Fitting a nanobody to the strands and loops of a cupin

An arginine stands out from one of the strands of this target, a cupin from Eubacteriales. Its long, positively charged side chain offers a binder both a surface to lie against and a hydrogen bond donor. The site around it mixes hydrophobic, acidic and basic residues. All structures and binding effects described here were predicted by computation, and none was measured.

Target sequence: MVLKKENMSTVVRSRLKGGRGDISFLNFADCTGFRNCRLLSEMTLPVGASIGEHTHENESEYYIISEGTGLAVDNGVERIVEKGDLVVTNHGESHKLVNTGDVPLKAIAIIVTYQQ

Starting nanobody: QVQLVESGGGLVQAGDSLRLSCAASGRLSRNANIAWFRQAPGKEREFVAAILWSGDSRYYADSVRGRFTISKDNAKNTVNLRMNSLKSEDTAIYYCAADLKGNPYDYDNEDVYDYWGQGTQVTVSS

Modelled complex:
């Protein structure tokens, strides 16, 4: 199956999880018909934008940094992230992502559900 | 088109448990979020809990985490909220809501929910 880019949607979320700014999500798929995948999207965080800290339950979220530089808070521990880095947040864990750079921060976000 | 009907509200004492049920008529999509919101008199409606219709993902407001449990029965087309250790601040009208698009991040944002029940009153006396 090939999902064509012209059929992909974009959603903008403001102050996501108590963060700052407007974060755009390019949804590669609506994940209907995918097993155990709830989100498959590229996020774009403008300069200074953030996703506030939040916890995952019965799912994991992965951020693959594709552009820019930022700060990830991984279970309360601050870590610098840059292109090529992976942030892994499993059940019961929390994370936060901040664009601390001077260009847009882009990440591919994937949510994998444990049972579906 | 989906219709939602809440039941199970009532008057209870602080420390008691109560189970709310939300019966859906019509088809819930696989990706749907089904949520409970509540509104106390004179306050803004606030998020309580949400569940993914075709999975195990569950979400809770910090104020209820550890006390409330959201669950579902796909065969009966119902979503339930078991409320333990009830406090007077849990007094509110509880609403069931559905977001058929299934927003994985905006599950706590009432504006993404297109279908709402009429609500059921929960009153917690001390």
């Amino acid at each position: 199956m090939v999902l064509k880019k012209e059929n992909m949607s974009t959603v903008v979320r403001s102050r996501l999880k108590g963060g700052r700014g407007d974060i755009s999500f390019l949804n590669f798929a609506d994940c209907t018909g995918f097993r155990n995948c709830r989100l498959l999207s590229e996020m774009t965080l403008p300069v200074g934008a953030s996703i506030g800290e939040h916890t995952h339950e019965n799912e994991s979220e992965y951020y693959i940094i594709s552009e820019g530089t930022g700060l990830a808070v991984d279970n309360g521990v601050e870590r610098i992230v840059e292109k090529g880095d992976l942030v892994v947040t499993n059940h019961g864990e929390s994370h936060k992502l901040v664009n601390t750079g001077d260009v847009p921060l882009k990440a591919i976000a994937i949510i994998v559900t444990y049972q579906q | 088109q989906v219709q939602l009907v809440e039941s199970g509200g009532g008057l209870v004492q602080a420390g008691d448990s109560l189970r709310l049920s939300c019966a859906a008529s019509g088809r819930l999509s696989r990706n749907a979020n089904i949520a409970w919101f509540r509104q106390a008199p004179g306050k803004e409606r606030e998020f309580v809990a949400a569940i993914l219709w075709s999975g195990d993902s569950r979400y809770y407001a910090d104020s209820v985490r550890g006390r409330f449990t959201i669950s579902k029965d796909n065969a009966k087309n119902t979503v339930n909220l078991r409320m333990n250790s009830l406090k007077s601040e849990d007094t509110a009208i509880y609403y069931c809501a559905a977001d058929l698009k299934g927003n994985p991040y905006d599950y706590d944002n009432e504006d993404v929910y297109d279908y709402w029940g009429q609500g059921t009153q929960v009153t917690v006396s001390s």

Residues are numbered sequentially along each chain, without an antibody numbering scheme. At the start, the target's Arg38 was met by all three binding loops: Asn33 in CDR1, Leu52 and Tyr59 in CDR2, and Pro104 in CDR3. Each step altered the best design so far, the current lead, and was judged against it.

The first step, Leu52Tyr in CDR2, produced a better predicted binder. Leucine had rested against the target's Arg38, and tyrosine kept that contact while reaching Thr113 as well. A flat aromatic ring lies well along an arginine, and its extra length probably let it cover more of the strands. In CDR3, Tyr105 also gained a hydrogen bond to the target's Tyr63. This design became the current lead.

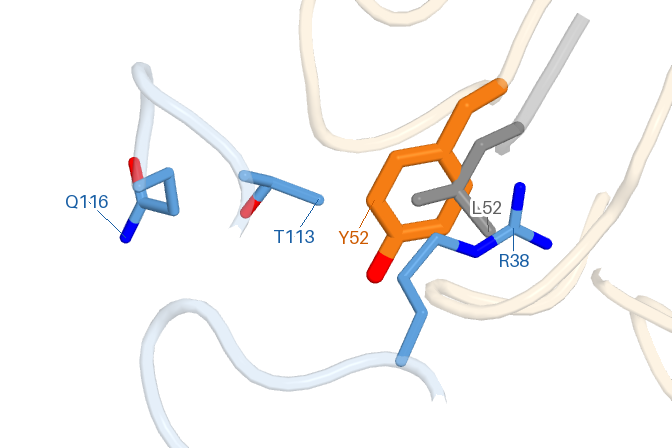
Leu52Tyr beside the target's Arg38, Thr113 and Gln116, with the old side chain in gray, the new one in orange and target residues in blue. Only one of the repeated predictions is pictured each time, with dashes for its possible hydrogen bonds; the text goes by what most predictions agree on, which may be fewer bonds.

Ser54Pro in CDR2 and Tyr105His in CDR3 together made a poorer predicted binder. Ser54 had only grazed the target's Gln115 and Gln116, and proline made no lasting contact. Histidine at 105 kept the tyrosine's links to the target's Leu16, Lys17, Phe25 and Glu61, but lost Arg13, Leu39 and the hydrogen bond to Tyr63. The smaller ring probably filled this space less well, although proline may also have disturbed CDR2, where Asp56 stopped resting against the target's Asn58.

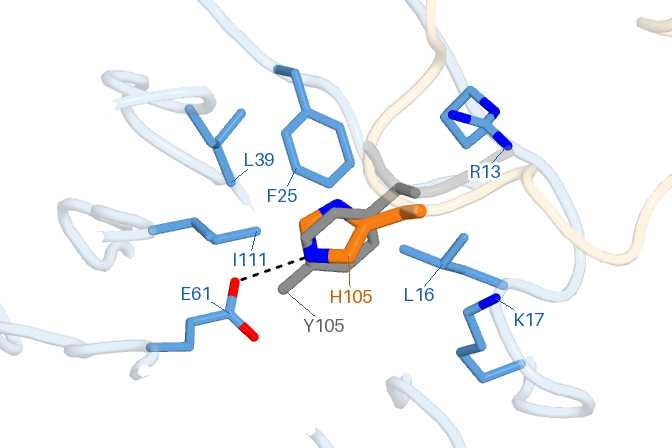
Tyr105His among target residues including Leu16, Phe25, Leu39 and Glu61.

With Ser54Tyr and Gly55His, both in CDR2, predicted binding was about the same. The tyrosine merely brushed the target's Phe34. Histidine, replacing a glycine that had hardly reached Gln115, lay against Asn36, Thr113 and Gln115 and formed a hydrogen bond to Thr113. Why these added contacts brought no gain was unclear, and the current lead was retained.

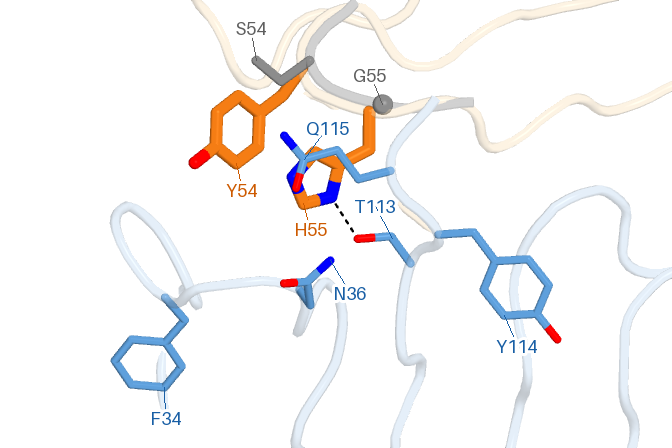
Gly55His and Ser54Tyr near the target's Phe34, Asn36, Thr113 and Gln115.

Asn33Arg in CDR1 combined with Tyr105Gln gave a far poorer predicted binder. The complex could not be modelled reliably, so only the old contacts offered clues. Asn33 had formed a hydrogen bond to the target's Arg38, and an arginine there would bring like charges together. Glutamine at 105 lacked the ring that had lain against the target's Leu16, Phe25 and Leu39. Either replacement could have been responsible.

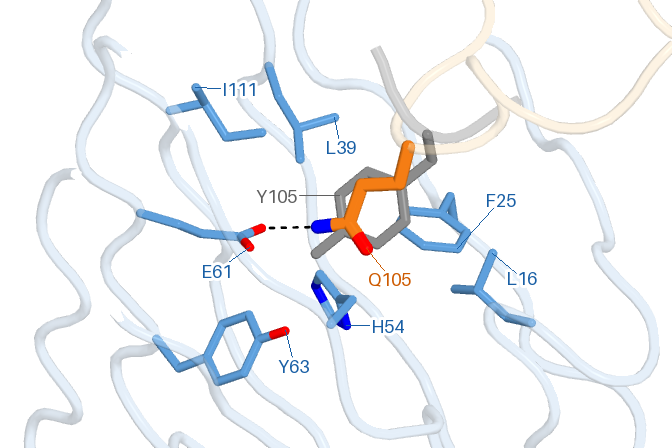
The site of Tyr105Gln, with the target's Leu16, Phe25, Leu39, Glu61 and Tyr63.

The next step joined Arg58Thr in CDR2 with Lys101Gly and Tyr107Asp in CDR3, and the result was a much poorer predicted binder. Thr58 preserved the hydrogen bond between its main chain and that of the target's Glu57, and position 101 had no stable contact before or after. Asp107 exchanged the tyrosine's packing and hydrogen bond with the target's Lys17 for a salt bridge. Meanwhile, the binder's Asp108 lost its own salt bridge to Lys17, and Tyr105 lost its contact with Arg13 and its backbone hydrogen bond to Lys17. Glycine may have loosened CDR3, but the three effects could not be separated.

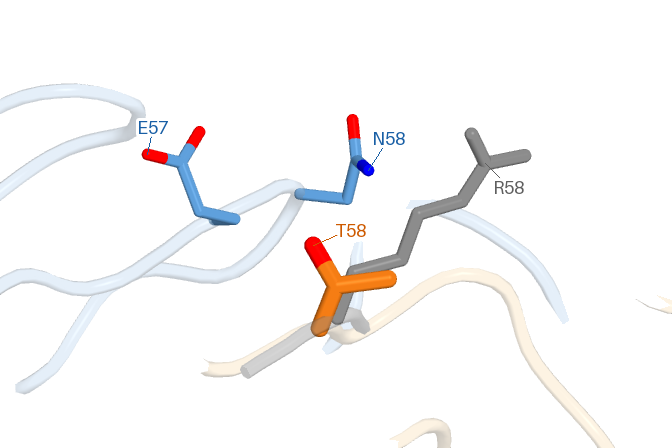
Arg58Thr beside the target's Glu57 and Asn58.

A far poorer predicted binder also came from Ser54Thr, Ser57Gln and Arg58Ala, all in CDR2. No dependable arrangement of the two proteins emerged. Position 54 had been peripheral, and 58 had bonded through its main chain, but Ser57 had fitted against the target's Glu59 and formed a hydrogen bond to it. The longer glutamine was therefore a plausible cause, though an unproven one.

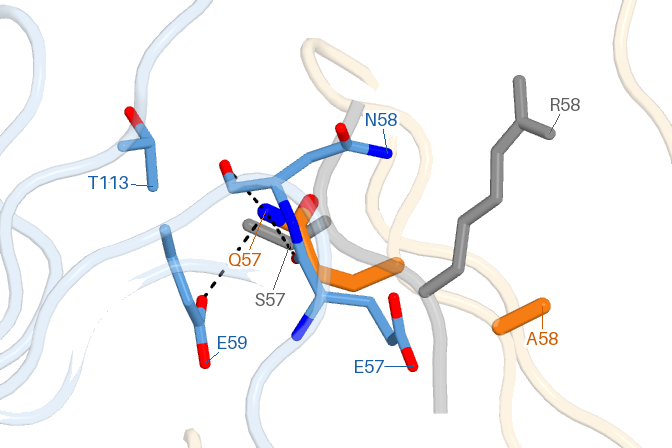
The sites of Ser57Gln and Arg58Ala, with the target's Glu57, Asn58, Glu59 and Thr113.

Tyr59Arg in CDR2 and Pro104Thr in CDR3 left the nanobody a much poorer predicted binder, again without a trustworthy model of the complex. The binder's Tyr59 had formed hydrogen bonds to the target's Arg38 and Glu59. A tyrosine hydroxyl can both donate and accept, which suits such oppositely charged partners, whereas an arginine side chain only donates. Threonine removed the rigid proline ring that had rested on the target's Arg38 and Leu39, so this replacement could also have mattered.

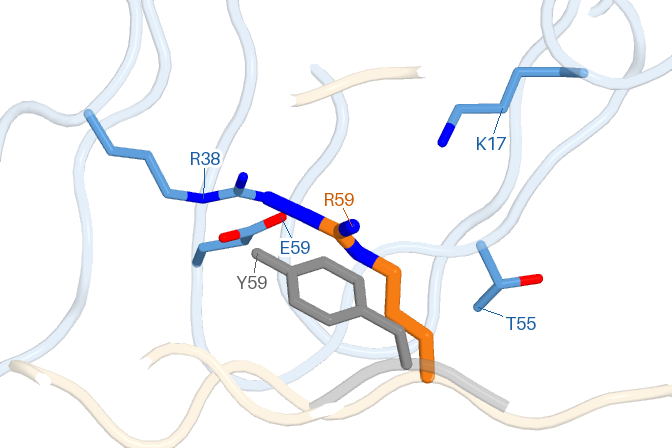
The site of Tyr59Arg, with the target's Lys17, Arg38, Thr55 and Glu59.

On its own, Asp106Asn in CDR3 yielded a poorer predicted binder. Aspartate had lain against the target's Arg13 and formed a salt bridge with it. Asparagine, similar in size but neutral, only skimmed Arg13 and Leu16, and the neighboring Tyr105 lost its hydrogen bond to the target's Tyr63. Because shape changed so little, the missing negative charge was the likely explanation.

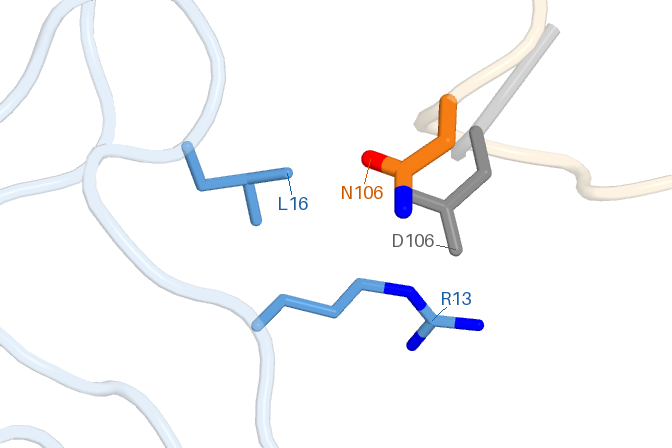
Asp106Asn beside the target's Arg13 and Leu16.

The single replacement Ser57Arg made a far poorer predicted binder, for which no reliable binding position was found. Arginine might seem a natural partner for the target's Glu59, but the small serine already reached that residue. A much longer side chain probably had too little room, and it would also bring positive charge near the target's Arg38.

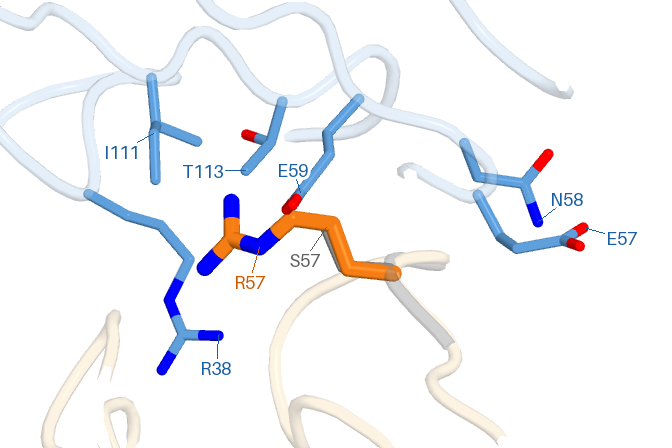
Ser57Arg, with the variant laid onto the earlier design's pose, near the target's Arg38, Glu57, Asn58 and Glu59.

When Arg58Ser was paired with Asp106Gln, the design was a poorer predicted binder. Ser58 maintained the main-chain bond to the target's Glu57. Gln106 still lay against the target's Arg13 but could not form a salt bridge, and a new hydrogen bond from the binder's Asn103 to Arg13 apparently did not compensate. The result was consistent with a preference for negative charge at 106, although Ser58 may have contributed.

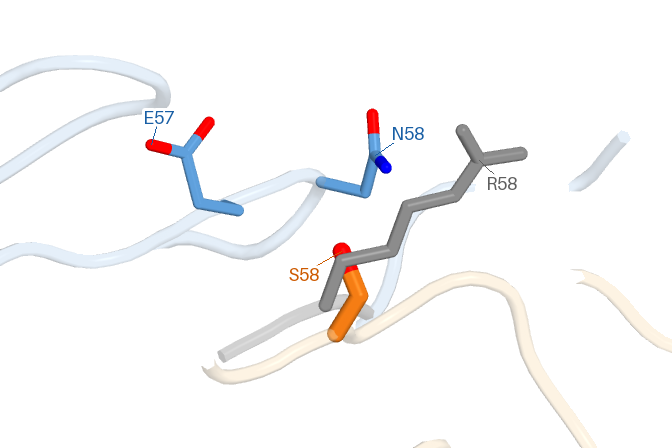
Arg58Ser next to the target's Glu57 and Asn58.

Asp56Tyr in CDR2 with Tyr107Arg in CDR3 resulted in a much poorer predicted binder whose placement on the target was uncertain. Asp56 had sat against the target's Asn58 and made a backbone hydrogen bond with it, an arrangement that a bulky ring might disturb. At 107, arginine put a positive charge where tyrosine had met the target's Lys17, which suggested repulsion as another cause.

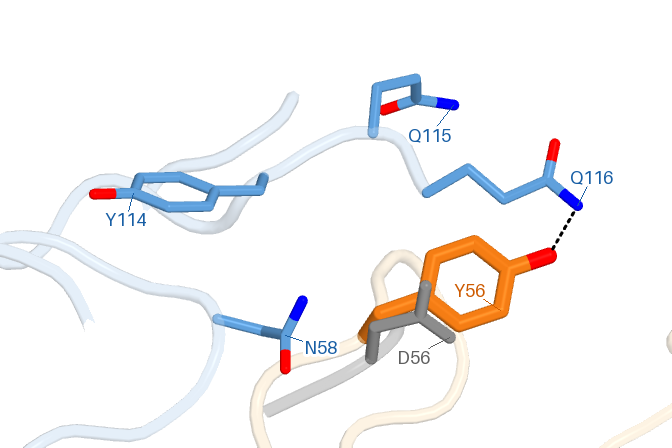
The site of Asp56Tyr, with the target's Asn58, Tyr114, Gln115 and Gln116.

The design carrying Tyr59Lys and Tyr105Ser was a far poorer predicted binder and gave no credible complex. Lysine could not be expected to reproduce the bonds from the binder's Tyr59 to both Arg38 and Glu59 of the target. Serine kept a hydroxyl at 105, but was probably too short to cover the target's Phe25 and Leu39 or reach Glu61 and Tyr63.

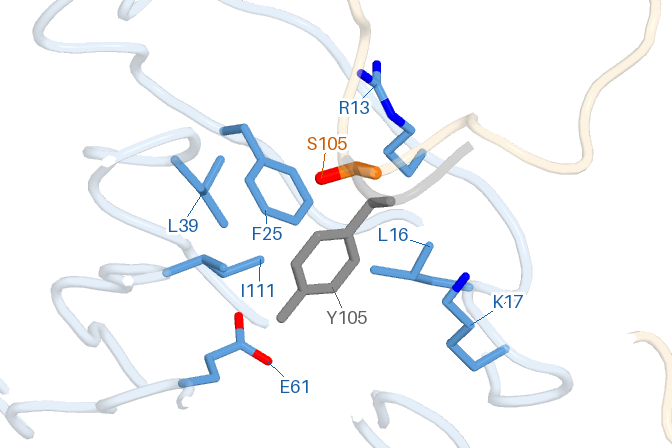
The site of Tyr105Ser, with target residues including Leu16, Phe25, Leu39 and Glu61.

Tyr52Glu and Asp56Thr in CDR2, together with Gly102Val in CDR3, made a much poorer predicted binder, likewise without a convincing model. Glutamate offered a charge complementary to the target's Arg38 but removed the ring that had covered it and Thr113. Threonine altered the residue lying against the target's Asn58. Gly102 had made a backbone hydrogen bond to Arg38, and a branched valine may have hindered that close approach. No single cause could be assigned.

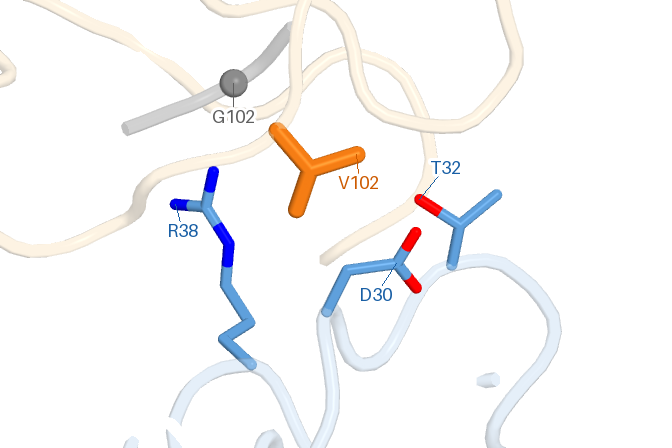
Gly102Val, with the variant laid onto the earlier design's pose, near the target's Asp30, Thr32 and Arg38.

Arg58Thr, Asn103Phe and Tyr107Asp together gave a better predicted binder. In CDR3, Asn103 had made only glancing contact with the target's Arg13 and Arg38, whereas phenylalanine settled against the hydrophobic Val11, Phe25 and Leu39. Thr58 kept the main-chain bond to the target's Glu57, and Asp107 formed a salt bridge with Lys17. Pro104 gained contact with the target's Ile111, while Tyr105 came to rest against Lys17 but lost its backbone bond there and its contact with Arg13.

Thr58 and Asp107 had earlier accompanied Lys101Gly in a far poorer predicted binder. The contrast suggested that Phe103 helped by covering a hydrophobic patch, that Gly101 had done harm, or both. All three new replacements entered the current lead.

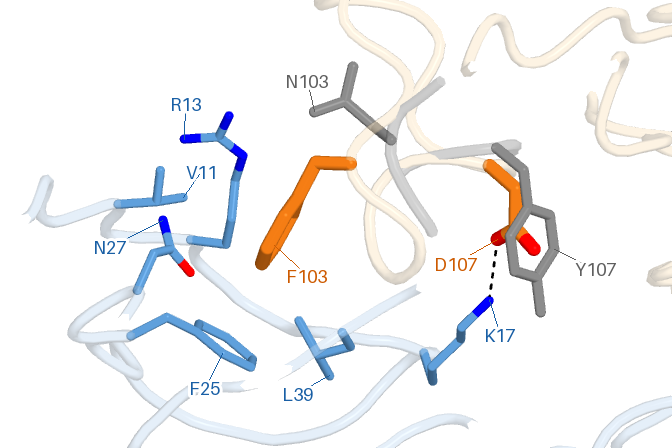
Asn103Phe and Tyr107Asp with the target's Val11, Arg13, Lys17, Phe25 and Leu39.

Three CDR2 replacements, Tyr52Trp, Ser57Ala and Tyr59Glu, then produced a poorer predicted binder. Tryptophan covered the target's Arg38 and Thr113, as tyrosine had. Ala57 touched the target's Arg38 and Glu59 but lacked the hydroxyl that had bonded to Glu59. The binder's Tyr59 only grazed the target's Thr55 in this lead, and its glutamate replacement formed a salt bridge with Lys17. The binder's Asn33, however, lost its hydrogen bond to Arg38. The lost bonds may have outweighed the new charge pair, and the current lead stood.

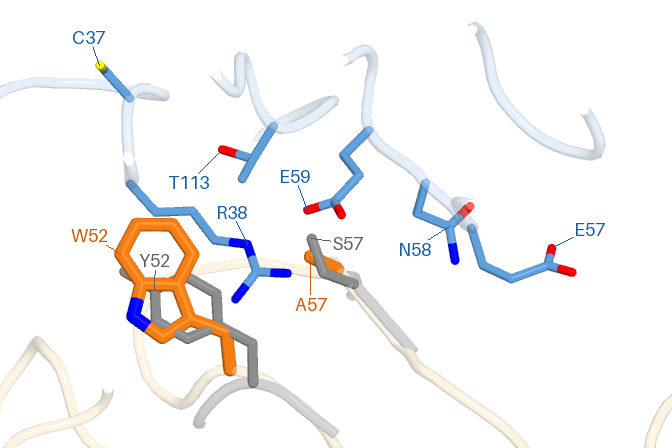
Ser57Ala and Tyr52Trp near the target's Arg38, Glu59 and Thr113.

With Arg30Asn in CDR1 and Leu100Gln in CDR3, the nanobody became a better predicted binder. Arg30 had been at the fringe of the target's Thr32 and Gln116, and Asn30 held no persistent contact. Neither did leucine or glutamine at 100. The binder's Asn31 gained a hydrogen bond to the target's Thr32, which hinted at an indirect effect on loop shape, but the contacts did not otherwise explain the gain. Both replacements were kept.

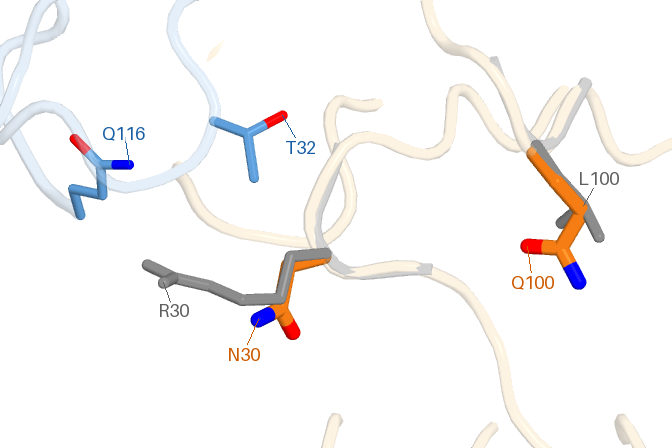
Arg30Asn and Leu100Gln, shown with the target's Thr32 and Gln116.

That design was the best overall and a far better predicted binder than the starting nanobody. It carried Arg30Asn, Leu52Tyr, Arg58Thr, Leu100Gln, Asn103Phe and Tyr107Asp. Its interface was modelled with confidence, with the binder's Tyr59 again bonded to the target's Arg38 and Glu59.

Final nanobody: QVQLVESGGGLVQAGDSLRLSCAASGRLSNNANIAWFRQAPGKEREFVAAIYWSGDSTYYADSVRGRFTISKDNAKNTVNLRMNSLKSEDTAIYYCAADQKGFPYDDDNEDVYDYWGQGTQVTVSS

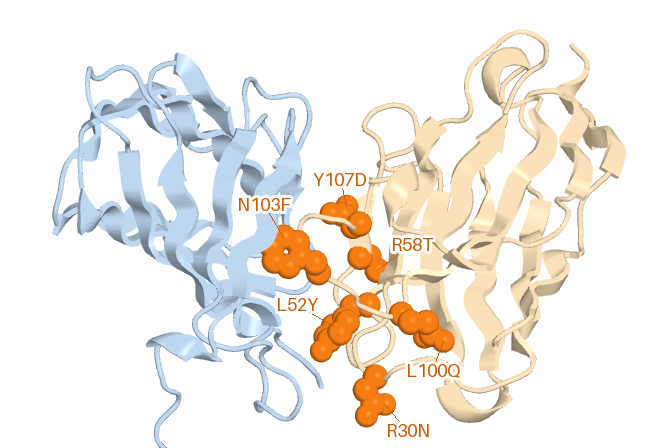
The whole final complex, with the target in pale blue, the binder in pale orange and side chains that differ from the start as orange spheres.

Against this target, the predictions favor a binder that surrounds Arg38 with uncharged residues: an aromatic ring at 52, Pro104 alongside, and hydrogen bonds from Asn33, Tyr59 and the Gly102 backbone. They favor large rings in CDR3, with Phe103 on the target's Val11, Phe25 and Leu39, and Tyr105 joining hydrophobic packing to hydrogen bonds with Glu61 and Tyr63. Aspartate at 106 suits the target's Arg13, and another at 107 can pair with Lys17. In CDR2, a small hydroxyl-bearing residue at 57 suits the target's Glu59, while 58 bonds through its main chain.

The predictions most directly disfavor arginine at binder position 57 and loss of the charge at 106. They also argue against smaller residues at 105 and positive charges at 33, 59 or 107, although those replacements were tested only in combination with others.